# Side-chain replacements in an antibody against an archaeal AsnC/Lrp protein

The antibody Fv studied here covers a mixed surface on its target, an archaeal AsnC/Lrp ligand binding domain-containing protein. A helix presents hydrophobic side chains, while neighbouring strands and loops offer charged groups and exposed backbone.

Target: MKKCKGMRAVILLRCSPGKYRKVAREIKNLSEDILVFPILGRWDVFVKTKIDNLNELREILGKIMKIGSIEESETLIEMEV

Starting design: VH: QVQLVQSGAEVKKPGSSVKVSCKASGGSLFLFGISWVRQAPGQGLEWMGWIFPFVDYTNYAQKFQGRVIITADESSNTAYMELNSLKSEDTAVYYCAKGRFSIPFVKDGPDRRELGIWGQGTMVTVSS VL: DIVLTQTPLSLPVSLGDQASISCRSSQSLFESNAKRRLHWYLQKPGQSPKLLIYKASNRASGVPDRFSGSGSGTDFTLKISRVEAEDLGVYFCSQSLNFRSRTFGAGTKLELK

In silico complex, binder last:
């Protein structure tokens, strides 16, 4: 697996009805360096973080997936051009 | 594209355990989720649980909680489903299936939709 | 767990008939973003299940247009406009409301009269 040094990752989350603010707060508490906010549209919460390797993504996503009130997620990783 | 190939049929006695394997090709198992689904003769499909190895996440259907263990081995690119304390009603075909949940920089074939790729099934017969 | 109730359990048909299969969910599968988390599978005799319709109404690759899905909330329908011999088998609905689990309906056997 290729090293992801300095790449941005986006995690999109769908939450249980009425829970998106709580989920956003819980994710913000995971790290000050994570950009997280509620959004309108297909997804309820937007998460952006910078990763230097896949282990960092694994740790962050693993913690996020343990949060109750999350129904679905999708992870996007910046493509090198 | 991802393909799933399962281990061969097994005959087991009540009280024993079975471990069915599901080998993936055309993609890294550690980057996508694998579900296990069984079907007793003449009966419907019964979802047993799943694993997402990338984050070491597993979850089991309530009916199988405590009896089923789903694991994955990255080096062999193989998932396993172990069912313990077998009873005659556990006689079934056991399937592994790939769902949509994957890390997006690895393409896993033309259909990333819910349970879009299935193994061929493994018959497990439990008889005394 | 979310319970899916299929009706009928057996559907005898003649070739060329229209067929209609119902799936009812114990919880709403509709989200505010218009996604419907209900899917249909066909299992032909001696084969693994194959995805037929995803998100209530979208045909999977290679599925003929005589198959259509509809519904929202708790009530979903699969229709076959003209049954062909290769359509015979057992149809299952399935739900994917959240990532933690899946469930299936009991199945509807489409068979010749």
């Amino acid at each position: 697996m290729k090293k992801c040094k300095g790449m941005r990752a986006v995690i999109l989350l769908r939450c249980s009805p009425g829970k998106y603010r709580k989920v956003a707060r819980e994710i913000k508490n995971l790290s000050e360096d994570i950009l997280v906010f509620p959004i309108l549209g297909r997804w309820d919460v937007f998460v952006k973080t910078k990763i230097d390797n896949l282990n960092e993504l694994r740790e962050i996503l693993g913690k996020i997936m343990k949060i109750g009130s999350i129904e679905e997620s999708e992870t996007l990783i910046e493509m090198e051009v | 594209q991802v393909q799933l190939v399962q281990s061969g049929a097994e005959v087991k006695k009540p009280g024993s355990s079975v471990k069915v394997s599901c080998k993936a090709s055309g993609g890294s198992l550690f980057l996508f989720g694998i579900s296990w689904v069984r079907q007793a003769p003449g009966q419907g499909l019964e979802w047993m649980g799943w694993i997402f190895p990338f984050v070491d996440y597993t979850n089991y259907a309530q009916k199988f909680q405590g009896r089923v263990i789903i694991t994955a081995d990255e080096s062999s690119n193989t998932a396993y489903m172990e069912l313990n304390s077998l009873k005659s009603e556990d006689t079934a075909v056991y399937y592994c299936a790939k769902g949509r949940f994957s890390i997006p920089f690895v393409k896993d074939g033309p259909d990333r939709r819910e349970l879009g790729i299935w193994g061929q099934g493994t018959m497990v017969t439990v008889s005394s | 767990d979310i319970v899916l109730t299929q009706t009928p359990l057996s559907l005898p048909v003649s070739l060329g008939d229209q067929a209609s299969i119902s799936c009812r969910s114990s919880q709403s599968l509709f989200e505010s973003n218009a996604k419907r988390r209900l899917h249909w599978y066909l299992q032909k005799p001696g084969q693994s299940p194959k995805l037929l319709i995803y998100k209530a109404s979208n045909r999977a690759s290679g599925v003929p247009d005589r198959f259509s899905g509809s519904g929202s909330g708790t009530d979903f329908t699969l229709k076959i406009s003209r049954v062909e011999a290769e359509d015979l088998g057992v149809y299952f609905c399935s739900q994917s409301l959240n990532f933690r689990s899946r469930t299936f309906g009991a199945g509807t056997k489409l068979e010749l009269k």

HC and LC mark the antibody's heavy and light chains, each numbered sequentially. All structures and effects on binding come from computation, not measurement.

At the start, HC F52, F54, V55 and F101 and LC F99 lie against the target helix. HC R100 pairs with target E72 and E74, and LC E31 with target R14. Each variant is made from, and compared with, the best design so far.

## HC F54A + LC R100H

Predicted binding is greatly reduced, and the variant cannot be placed reliably on the target. HC F54 originally covers target L57, R58 and L61, while LC R100 hydrogen-bonds to the backbone of target I67 and I70. Alanine removes the ring and histidine shortens the reach, so either could be responsible.

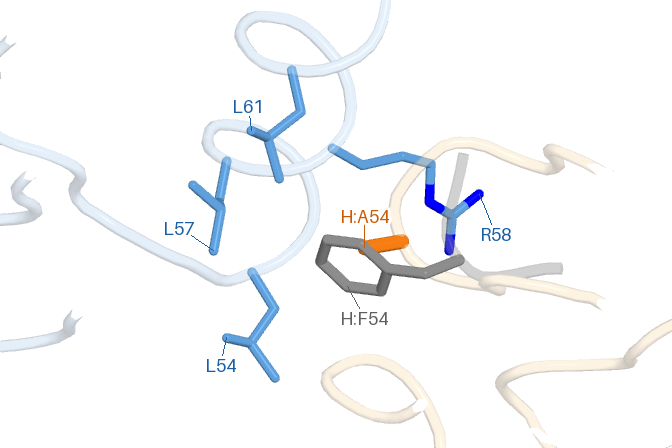
HC F54A beside target L54, L57, R58 and L61, with the old side chain gray, the new one orange and target residues blue. Here and below, any dashes link polar atoms that lie close in one sampled model; the text follows the consensus of the predictions, so the two can differ.

## LC E31D + LC S96G

Computed binding goes down, leaving no dependable model of the complex. LC E31 forms a salt bridge with target R14, which LC S96 only grazes. Aspartate keeps the charge but may fall short of its partner, and glycine may loosen CDR-L3.

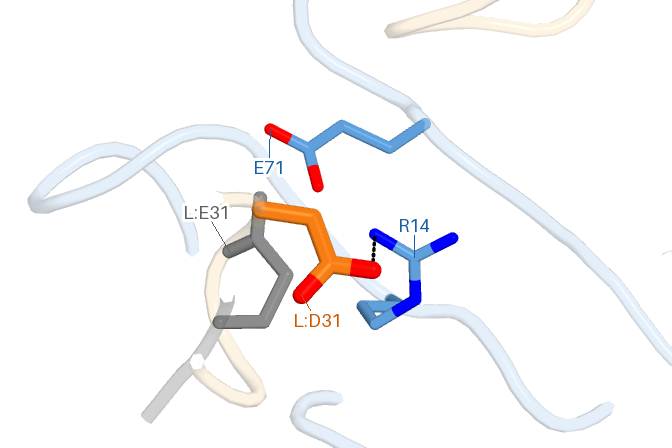
LC E31D with target R14 and E71.

## LC F99I

This replacement is predicted to be severely damaging. LC F99 rests against target M65, I70 and E71 and shares a backbone hydrogen bond with E71. With isoleucine, no clear binding arrangement emerges, suggesting that hydrophobicity is insufficient without the ring's shape and reach.

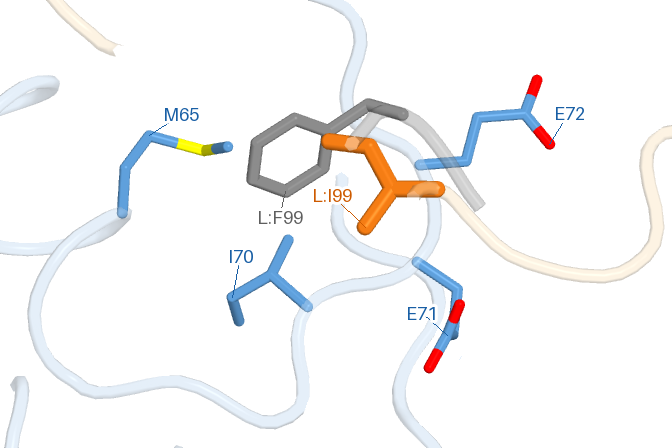
LC F99I with target M65, I70, E71 and E72.

## LC N98F

Computed binding falls sharply. The small, polar LC N98 lies against target E71. Phenylalanine's contacts are uncertain, but a bulky nonpolar ring is plausibly a poor neighbour for that carboxylate.

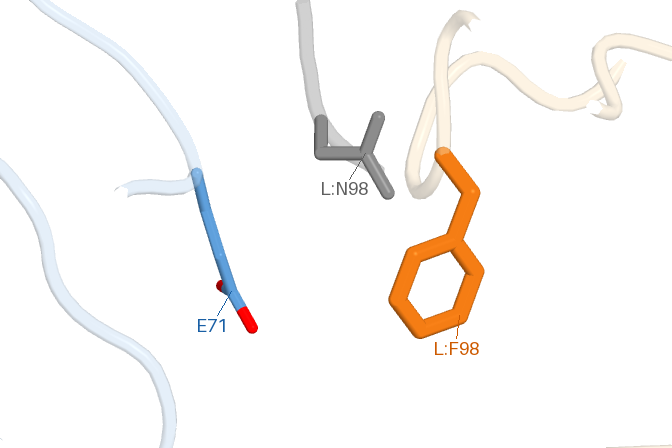
LC N98F near target E71, overlaid on the earlier design's pose.

## HC F52I

Predicted binding is strongly reduced. HC F52 meets target M65, and aromatic rings pair well with methionine's polarizable sulfur. Branched isoleucine probably cannot reproduce that fit, although its placement is too uncertain to tell.

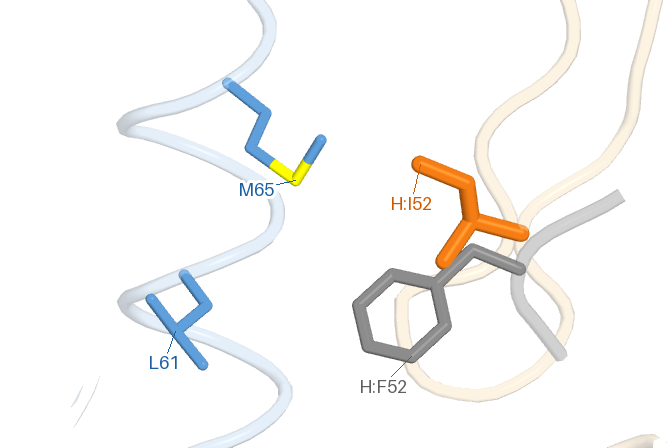
HC F52I with target L61 and M65.

## HC F54V + LC F99L

The pair is predicted to be highly damaging, with no reliable docking. Both sites stay hydrophobic but lose their rings, one from target L57, R58 and L61, the other from target M65, I70 and E71. Reduced packing is a likely cause, though the two effects cannot be separated.

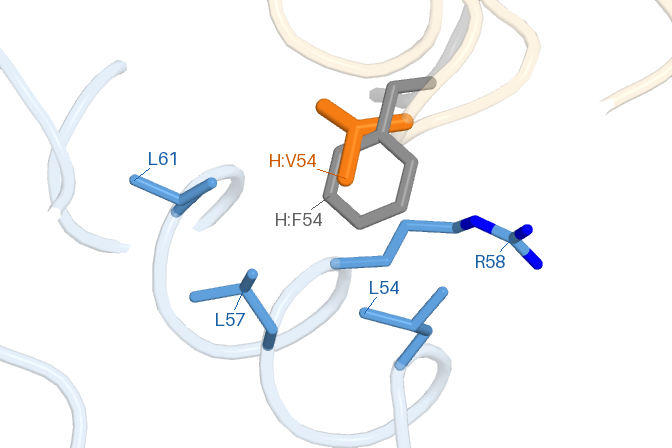
HC F54V with target L54, L57, R58 and L61.

## HC F54I + HC F101Y + HC P104I

Computed binding drops steeply, and the new contacts are unresolved. The variant removes a ring from the target helix, adds a hydroxyl to the ring touching target M65, and replaces a proline that skims target T75 and I77. Altered packing or loop shape could account for the loss.

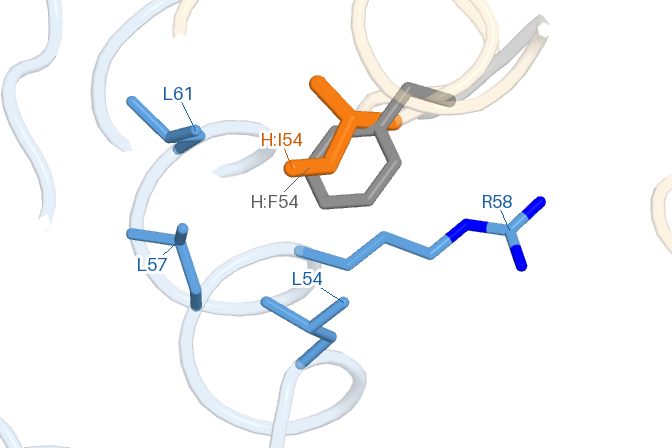
HC F54I with target L54, L57, R58 and L61.

## HC F52V + HC F54Q

Predicted binding is much reduced. Both CDR-H2 rings that cover the target helix between L57 and M65 disappear, and no convincing complex remains. Small valine and polar glutamine presumably cover this largely nonpolar surface poorly.

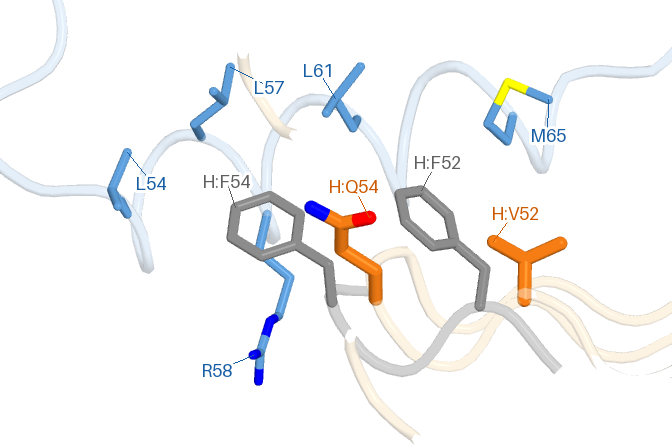
HC F52V + HC F54Q with target L54, L57, R58, L61 and M65.

## HC D108E + LC F99I

This combination is predicted to be very damaging, and its bound geometry is uncertain. HC D108 has no lasting target contact beforehand. LC F99I alone already causes a large predicted loss, so removing the ring beside target M65 may be explanation enough.

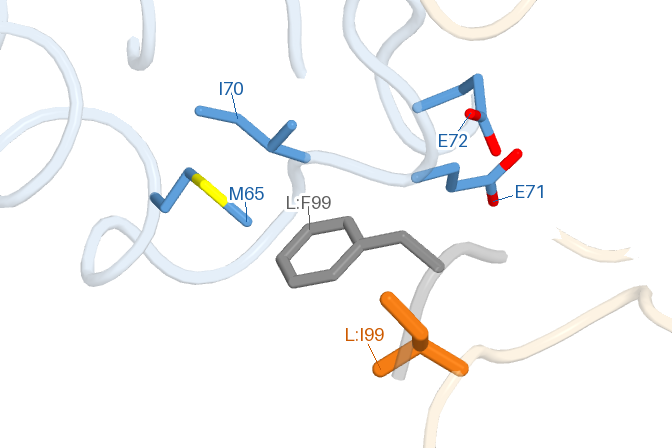
LC F99I near target M65, I70, E71 and E72, overlaid on the earlier design's pose.

## HC F105K + LC F99R

Computed binding goes far down, without a trustworthy placement. HC F105 makes no consistent contact, whereas LC F99 lies on target M65 and I70, where burying a charge could be costly. The starting design remains the best design so far.

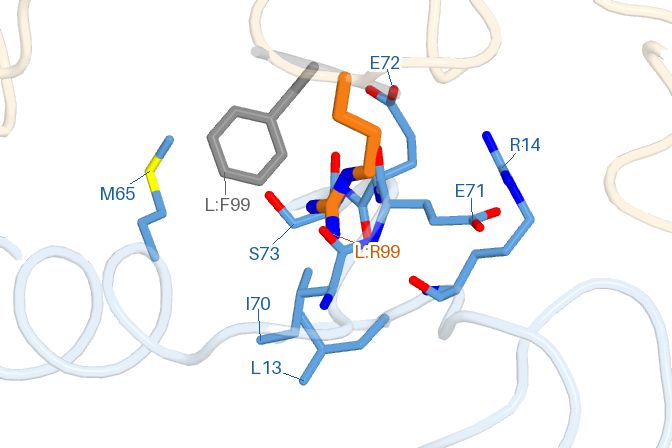
LC F99R near target R14, M65, I70 and E71, overlaid on the earlier design's pose.

## HC R100H

Predicted binding is improved. Arginine's salt bridges with target E72 and E74 give way to a histidine that only brushes target E72 and S73, so local contacts do not explain the gain.

Elsewhere, HC F52 gains packing against target L61, HC F54 against target L54, and LC F30 against target R14. The interface may settle more favourably as a whole, outweighing the lost charge pairs. This replacement is carried forward.

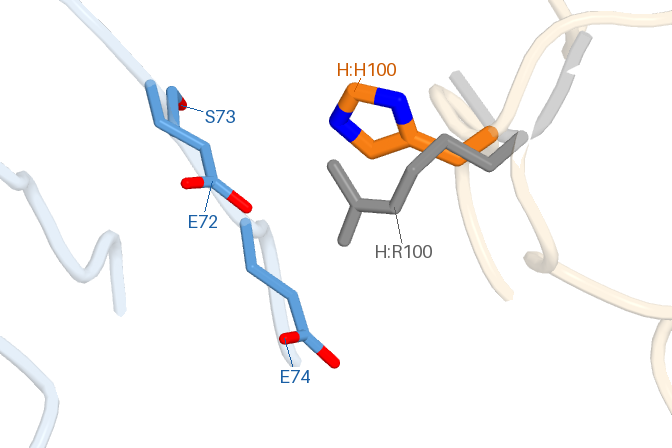
HC R100H with target E72, S73 and E74.

## HC H100K + HC P104Y + HC V106A

Together these replacements are predicted to be advantageous. HC K100 restores a salt bridge to target E72. Where HC P104 simply rests on target T75 and I77, tyrosine makes backbone hydrogen bonds with both, lies along target E74 to L76, and hydrogen-bonds to E74. HC A106 adds a backbone bond to target I77, where valine had no stable contact.

Proline lacks a backbone NH, so replacing it may help CDR-H3 pair with the target strand as in a β-sheet. HC I103 also gains packing against target L61 and I77. No single replacement can take the credit, and all three are kept.

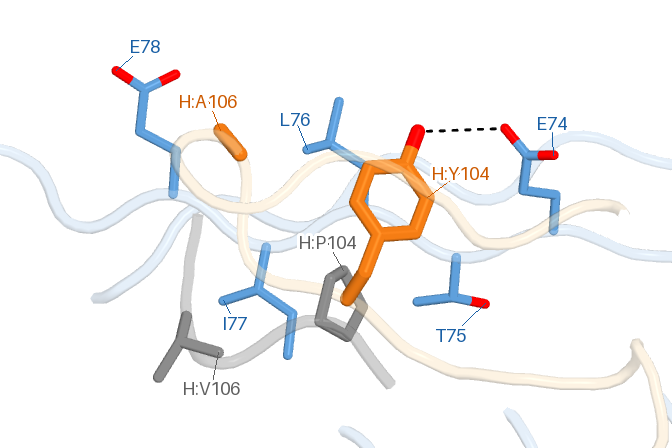
HC P104Y + HC V106A along target E74 to E78.

## HC S102L + LC N98S

Computed binding goes up. HC S102 only grazes target E74 and T75, whereas leucine makes a backbone hydrogen bond with T75. LC S98 turns a marginal contact with target E71 into a hydrogen bond, consistent with that site preferring a small polar group to phenylalanine.

Either replacement may drive the gain, which comes despite HC F101 losing its packing against target M65 and S73. This variant becomes the best design so far.

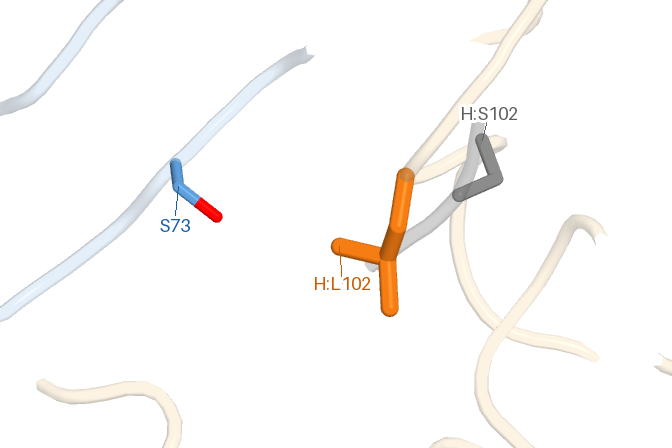
HC S102L with target S73.

## LC E31F

Predicted binding is essentially unchanged. LC E31 by now has no persistent target contact, and phenylalanine reaches target P17. Gains and losses across CDR-L1 appear to cancel: LC N33 engages target R42 and D44, while LC K35 releases target G41 and R42. The replacement is not kept.

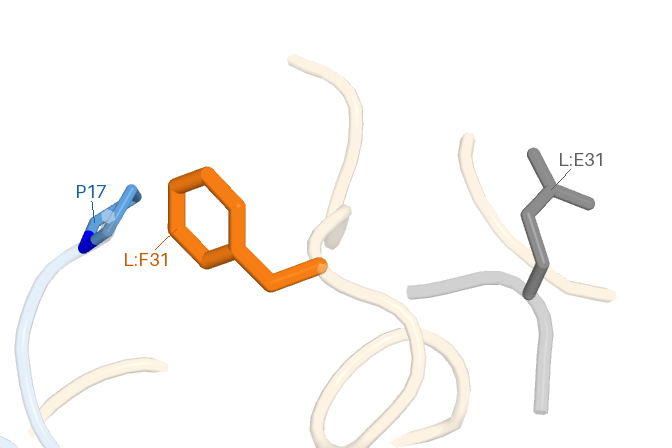
LC E31F near target P17, with the old binder overlaid on the new pose.

## HC L102S + HC F105Q + LC R37H

This variant is predicted to be strongly damaging. HC S102 keeps the backbone bond to target T75, so that bond does not require leucine. However, HC Q105 makes only glancing contact where phenylalanine covered target I77. LC H37 leans on target R14, removing a close pair of positive charges but forfeiting arginine's salt bridge to target E72. The lost packing and charge pairing may both matter, and the variant is set aside.

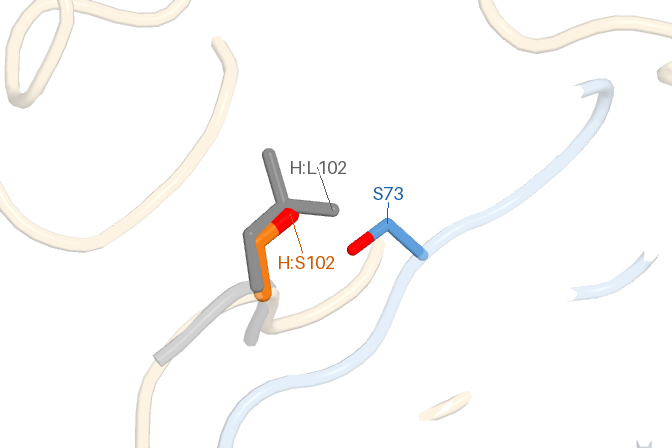
HC L102S with target S73.

## HC Y104H + LC L97N + LC F99Y

Predicted binding is reduced, although all three positions retain their backbone hydrogen bonds. LC Y99 preserves the ring's packing and also reaches target E72, while LC N97 still bonds to target R14. HC H104 loses tyrosine's packing and hydrogen bond with target E74, and HC F54 and I103 lose contact with target L54 and L61, respectively. These losses plausibly outweigh new salt bridges elsewhere, but the responsible replacement is not isolated.

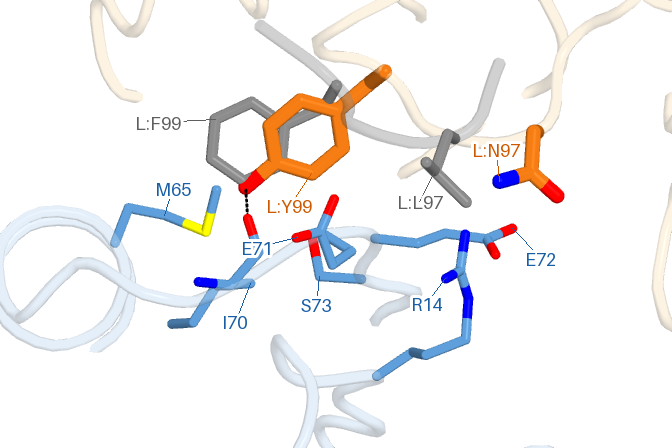
LC L97N + LC F99Y with target R14, M65 and I70 to S73.

## What this target wants from a binder

The best design overall carries HC R100K + HC S102L + HC P104Y + HC V106A + LC N98S, and its predicted binding is greatly improved over the start.

Final design: VH: QVQLVQSGAEVKKPGSSVKVSCKASGGSLFLFGISWVRQAPGQGLEWMGWIFPFVDYTNYAQKFQGRVIITADESSNTAYMELNSLKSEDTAVYYCAKGKFLIYFAKDGPDRRELGIWGQGTMVTVSS VL: DIVLTQTPLSLPVSLGDQASISCRSSQSLFESNAKRRLHWYLQKPGQSPKLLIYKASNRASGVPDRFSGSGSGTDFTLKISRVEAEDLGVYFCSQSLSFRSRTFGAGTKLELK

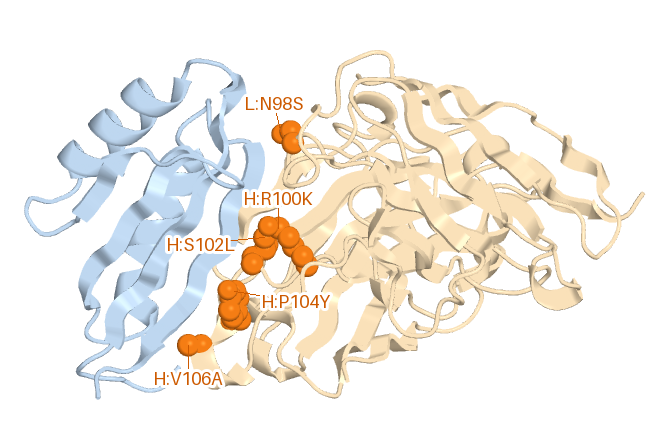
The final complex, with the target pale blue, the binder pale orange and side chains that differ from the start as orange spheres.

The predictions favour aromatic rings against the target's hydrophobic helix. The evidence is clearest at HC F52 and LC F99, where isoleucine alone is very damaging. HC F54 probably belongs with them, although it is only ever replaced in combination.

Along target T75 to I77, the predictions favour a CDR-H3 that pairs backbone to backbone, with tyrosine at HC 104 and hydrophobic packing from HC I103 and F105. The nearby target glutamates appear to suit polar partners: a small hydrogen-bond donor at LC 98 for E71, and positive side chains at HC 100 and LC 37 for E72. These preferences rest mainly on combined replacements, and salt bridges alone are an unreliable guide, since histidine outperforms arginine at HC 100.

The computed results argue against trading the helix-facing rings for smaller or charged side chains, and against placing a bulky nonpolar group at LC 98.